Client: What is the target, and where is its binding site?

Consultant: It is a bacterial protein annotated as thymidylate synthase. The site includes a strand from Asp60 to Arg65, a loop from Arg35 to Arg38, and helices bearing Lys147, Arg163, Lys167 and Arg170.

Client: Here is the target sequence: MEISNELNVGSREQLRAWLSENHDSCDEVWIVCCRSDRVHTCGLPYLDVVYEALCFGWIDSTCKRVGDKMLQRLTPRKKGSNWTELNKARFRYLEREGTMTDAGRAVFPYLLETEFTIDDIIVEELRKHPVAMDNFSRFPELYKRVKIGNIQMKRNNSDLYRRRLDKFIRFTCRNKMYGEWNDNGRLSQIYENK

And the starting design, an 87-residue minibinder: SELEKMLKGLKGVSDELAKKIIEVLKQILKHAETPEVFDYMLDLQQLLEKAQKETGVDFVKVVLQALQQLDVDEYVVKKMIKVLKNR

In silico complex, binder last:
């Protein structure tokens, strides 16, 4: 894939300005982004790039290494694409922060704002393990939504659905949370009015 | 190891290149919850491109299947799909 439309900006605000001006007329941009400690970094923190993209109905896609830079591709979110529970939480955070725009709202799946529901199969597996059920009741709501959402996105792949469910049950029995679910604490207050 | 066993589908890949692919996959498993995983994902992309040039075979599907069987975190798998399928 050839890199076109490369953008190296010094701040989140400069990225936002570019997206404000270009989100409805461009099909992509490649943003210079912070890389791991293995390689010199310049550019923006990855989560800042993801958050500004969401504000304008855009999403992170692939990335590429060019010399000592990591380039993160941003593209418009396709109409009707599936939203992860993590991205829904990011959207809600950006609304509360006051930084979401009408461009981002236009692609949010408001018709899927139905109550978050858990597949009966998952509830049944939790009930087979009383320790897991007890631990589950005390996990943050966001964590449960993100992990269960990732299981339920695989309803059409029963092998992968079961593998993710088994992992979730295994960690829940051990009273341990795993993986990425709150963007290093940025989303810690989402769903936490209990 | 189970990773090496599962990657016997790298038919035609030189032993040296197969070892490099396996080592990078081990690093992805070890660093799945850190920013370092992105660099290892890009390393993997380059190695699979080399394997495809040397053999004529696209190994992306085999590698993604192996990662899913090794219980790799869902966020990492999603990012890997984006990286590996947009070469």

Consultant: All structures and outcomes here come from computer prediction, not from experiment. Each step is compared with the parent, the best design so far.

Client: How would you describe the impact of L42S on binding?

Consultant: Strongly negative, most likely. The binder's Leu42, in helix 3, rests against the target's Cys63, Lys64 and Arg65. With serine, no reliable bound arrangement emerges, presumably because a small polar group cannot cover that surface.

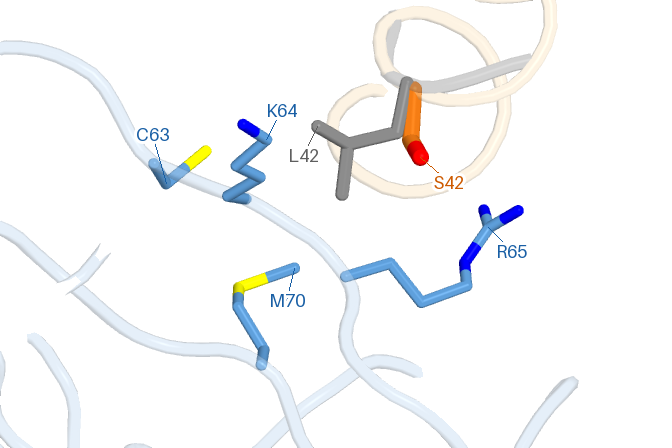
L42S laid onto the parent's pose near target Cys63, Lys64, Arg65 and Met70, with the old side chain gray, the new one orange and target residues blue. Throughout, dashed lines are the polar contacts of just the one model drawn; the text counts only contacts that most of the models share.

Client: What's the predicted effect of D43P or two?

Consultant: Very negative. The binder's Asp43 forms salt bridges with the target's Arg38 and Arg65, whereas the variant cannot be placed with confidence. Proline removes the charge and may also distort helix 3.

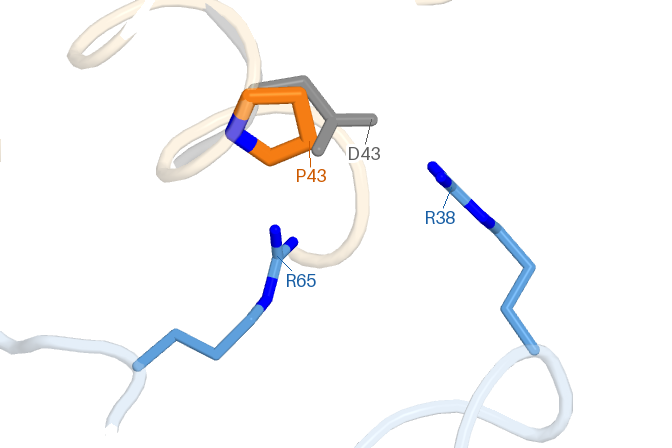
D43P laid onto the parent's pose, with target Arg38 and Arg65.

Client: Tag the L42F/D71Q variant: better, worse or tie.

Consultant: Far worse, by prediction, and its pose is uncertain. A bulky ring replaces the binder's Leu42, while its loop residue Asp71, which touches the target's Lys167 and pairs with Arg170, loses its charge. Either substitution could be responsible.

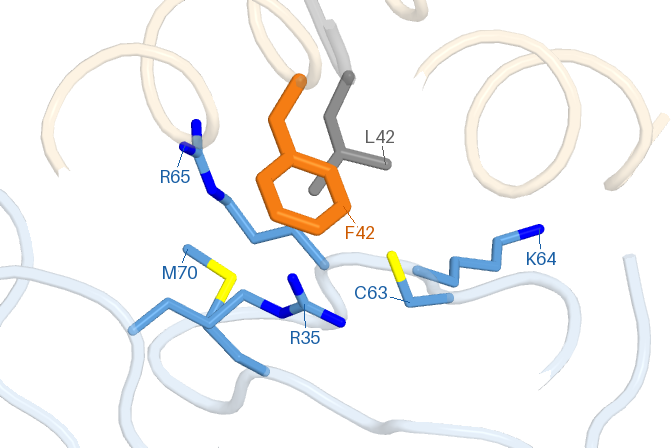
L42F beside target Arg35, Cys63, Lys64, Arg65 and Met70.

Client: How would E33D/L42K affect binding?

Consultant: Very negatively, most likely, with no dependable pose. The binder's Glu33, in a loop, hydrogen-bonds to the backbone of the target's Gly179, and aspartate may be too short for that. Lysine at 42 would put a positive charge beside the target's Lys64 and Arg65. The two effects can't be separated.

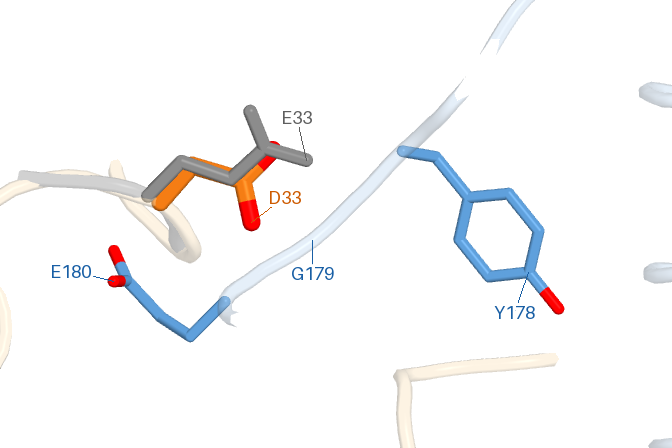
E33D laid onto the parent's pose, with target Tyr178, Gly179 and Glu180.

Client: And the effect of D71Q alone?

Consultant: Negative, as modelled, and the docking is again uncertain. Glutamine cannot keep the salt bridge to the target's Arg170, which suggests the charge matters. The drop is smaller than with L42F/D71Q, so phenylalanine probably added a cost of its own.

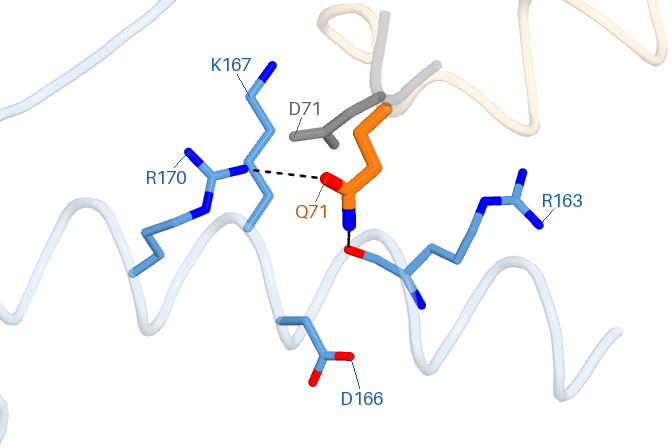
D71Q among target Arg163, Asp166, Lys167 and Arg170.

Client: Which tag does Q46E get?

Consultant: Better, in the prediction. The binder's Gln46, in helix 3, only grazes the target's Arg65; glutamate forms a salt bridge with it, plausibly the source of the gain. The binder's Glu49 also pairs with target Lys64, and its Gln45 and Val83 gain hydrogen bonds to target Cys63 and Thr62. A few contacts go, including binder Phe38 against target Tyr46. This becomes the parent.

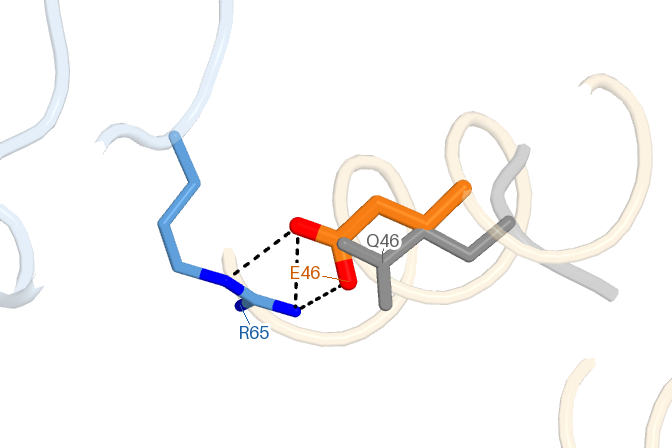
Q46E beside target Arg65.

Client: How would you describe the impact of Q68E?

Consultant: Positive, most likely, so it joins Q46E in the parent. The binder's Gln68, in helix 4, brushes the target's Lys154, Leu160 and Arg163, and glutamate brushes only Leu160. These contacts don't explain the gain, though longer-range attraction to this basic region might.

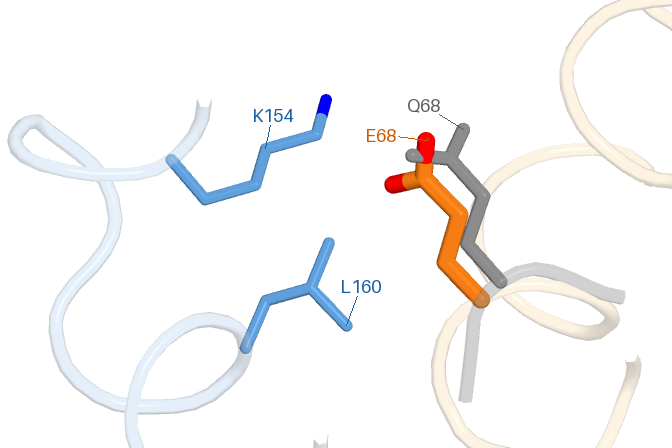
Q68E with target Lys154 and Leu160.

Client: What does D71F do to binding?

Consultant: The predicted effect is negative. In this parent, the binder's Asp71 forms a salt bridge with the target's Lys167; phenylalanine makes no lasting contact. The binder's Val72 settles against target Arg163, Arg164 and Lys167, apparently without compensating. As with glutamine, the missing charge is a likely cause.

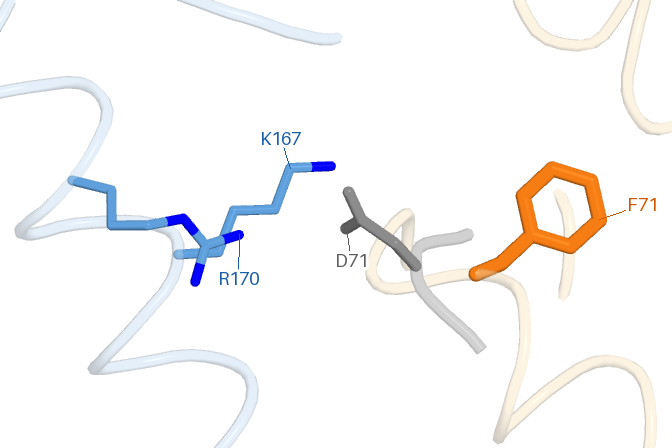
D71F with target Lys167 and Arg170.

Client: Better, worse or tie for E74N?

Consultant: Far worse, as computed. The binder's Glu74, in helix 5, pairs with the target's Lys147 and lies against Asn150. Asparagine instead hydrogen-bonds to target Glu180, the binder shifts, and its Asp39 loses contact with target Ser36 and Asp37. The longer, charged side chain seems to hold the binder in position.

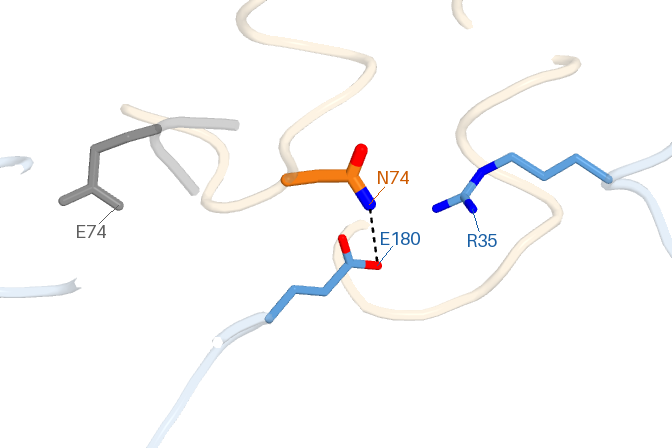
E74N with target Arg35 and Glu180, the old binder laid onto the new pose.

Client: What impact would L42E/E68S have?

Consultant: A strongly negative one, most likely, with no convincing pose. The binder trades its leucine against the target's Cys63 to Arg65 for a charged group, and gives up the glutamate near target Leu160. Given L42S, I suspect position 42, but neither substitution is isolated.

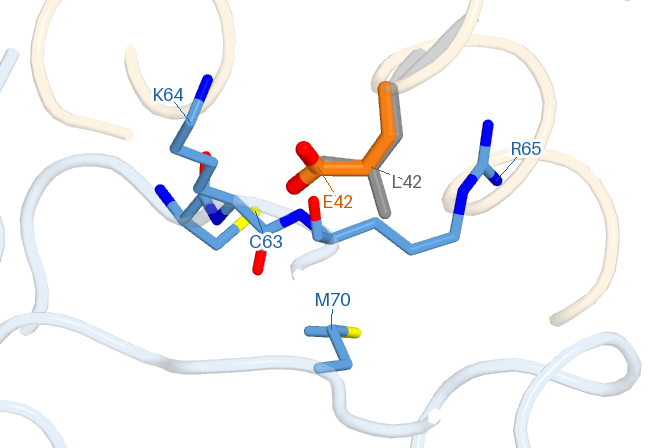
L42E laid onto the parent's pose, with target Cys63, Lys64, Arg65 and Met70.

Client: Briefly, what's the effect of V83A?

Consultant: Very negative, by prediction. Binder position 83, in helix 5, keeps its backbone hydrogen bond to the target's Thr62. Binder Asp39 loses contact with target Ser36 and Asp37, while binder Glu33 and Tyr75 regain hydrogen bonds. That hardly explains so large a drop; perhaps valine's bulk supports the binder's own packing.

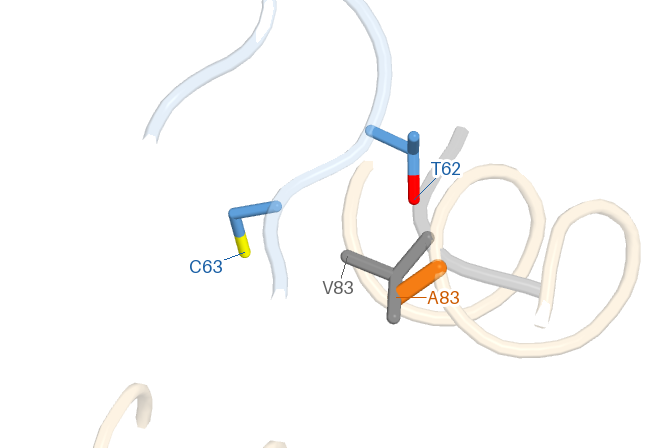
V83A beside target Thr62 and Cys63.

Client: How would you tag E33F/L42D?

Consultant: Far worse, in the model, with no trustworthy placement. The binder's Glu33 only skims the target's Gly179 in this parent, whereas Leu42 still covers target Cys63 to Arg65. Aspartate at 42 is the likelier problem, though the ring at 33 may contribute.

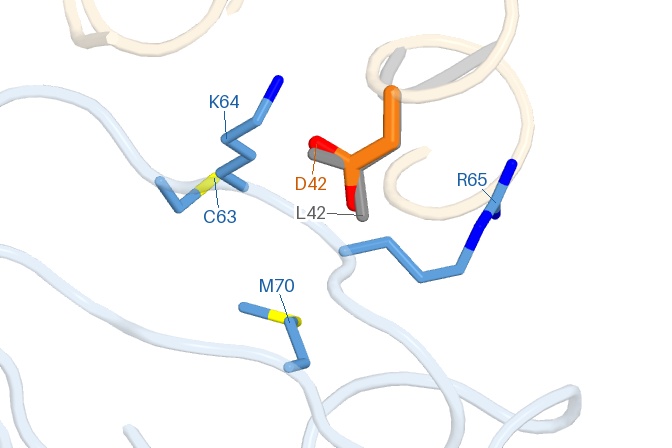
L42D laid onto the parent's pose, with target Cys63, Lys64, Arg65 and Met70.

Client: How would you describe the impact of F38M/N86G?

Consultant: Positive, most likely, and both carry forward. In helix 3, the binder's Phe38 lies against the target's Arg35; flexible methionine reaches Cys63 as well. The binder's Asn86, in the terminal loop, rests on target Thr62, while glycine only lightly touches Met1, Thr62 and Arg73. Binder Glu33 and Asp73 also regain contact with target Gly179. Neither substitution can be credited alone.

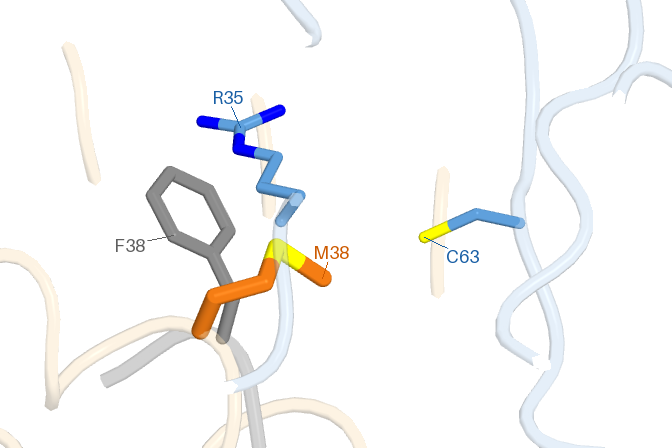
F38M with target Arg35 and Cys63.

Client: What's the effect of L42D by itself, in short?

Consultant: Very negative, as predicted, and no clear pose survives. The binder's Leu42 now touches the target's Met70 as well as Cys63 to Arg65. Even beside basic residues, an acid is a poor replacement, probably because this spot calls for nonpolar packing.

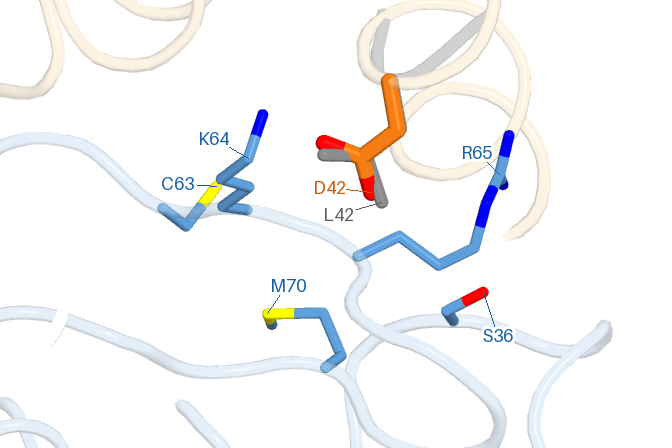
L42D laid onto the parent's pose, with target Ser36, Cys63, Lys64, Arg65 and Met70.

Client: Tag Q69D: better, worse or tie.

Consultant: A predicted tie, so the parent stays. The binder's Gln69, in helix 4, hardly reaches the target's Arg163. Aspartate forms a salt bridge with it, and the backbone of binder Glu68 adds a hydrogen bond. The cost of stripping water from those charges may cancel the benefit.

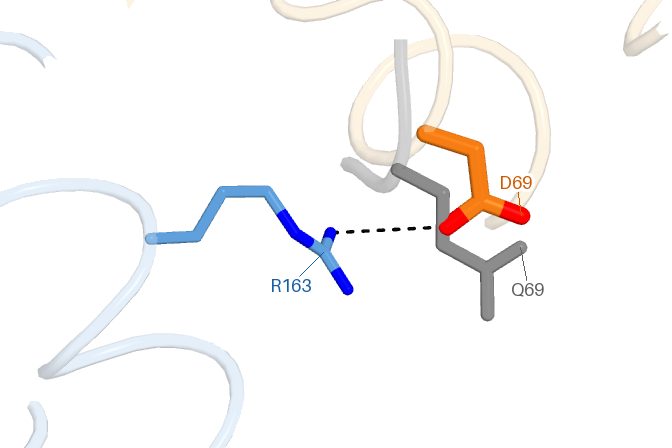
Q69D beside target Arg163.

Client: What impact does Q27L have on binding?

Consultant: Negligible, most likely, and it isn't kept. Neither glutamine nor leucine at this position in the binder's helix 2 makes steady contact with the target. Binder Asp39 gains a backbone hydrogen bond to target Arg38, without evident benefit.

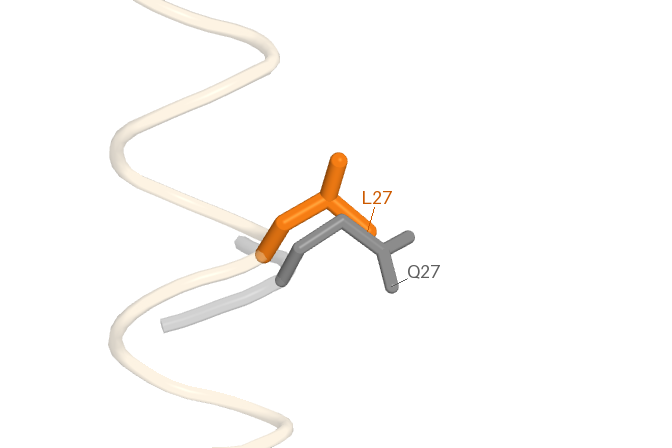
Q27L, with no target residue close enough to be drawn.

Client: Which design comes out best overall?

Consultant: The one carrying F38M/Q46E/Q68E/N86G, which is predicted to be far better than the start, with a confidently modelled interface.

Its sequence is: SELEKMLKGLKGVSDELAKKIIEVLKQILKHAETPEVMDYMLDLQELLEKAQKETGVDFVKVVLQALEQLDVDEYVVKKMIKVLKGR

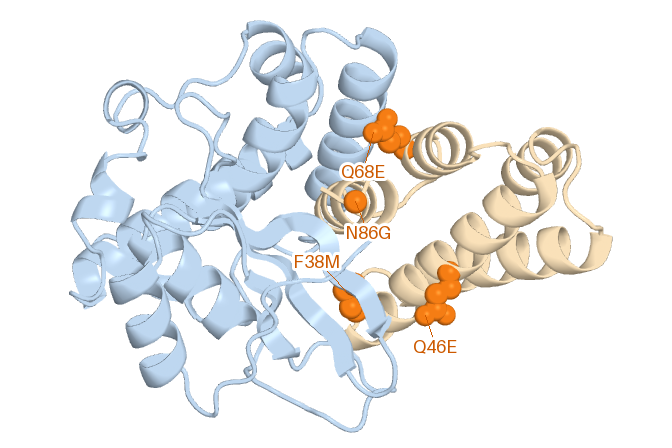
The whole final complex, with the target pale blue, the binder pale orange and side chains that differ from the start as orange spheres.

Client: So what does this target want from a binder?

Consultant: The predictions favor a nonpolar anchor surrounded by acids. The anchor is the binder's Leu42, against the target's Cys63 to Arg65 and Met70. Around it, binder Asp43 pairs with target Arg38 and Arg65, Glu46 with Arg65, and Glu49 with Lys64. A second acidic group, the binder's Asp71, Asp73 and Glu74, meets the target's Lys167, Arg170 and Lys147. The charges reverse at target Asp60, which pairs with binder Lys79 and Lys82, although those lysines go untested.

They also favor valine at binder position 83 and glutamate at 68, for less clear reasons, and Met38 together with Gly86. They disfavor small, charged and probably aromatic replacements at 42, proline at 43, alanine at 83, and neutral residues at 71 or 74. An extra salt bridge need not pay, as position 69 shows, so the predictions favor keeping the leucine and its established acidic partners before adding more charge.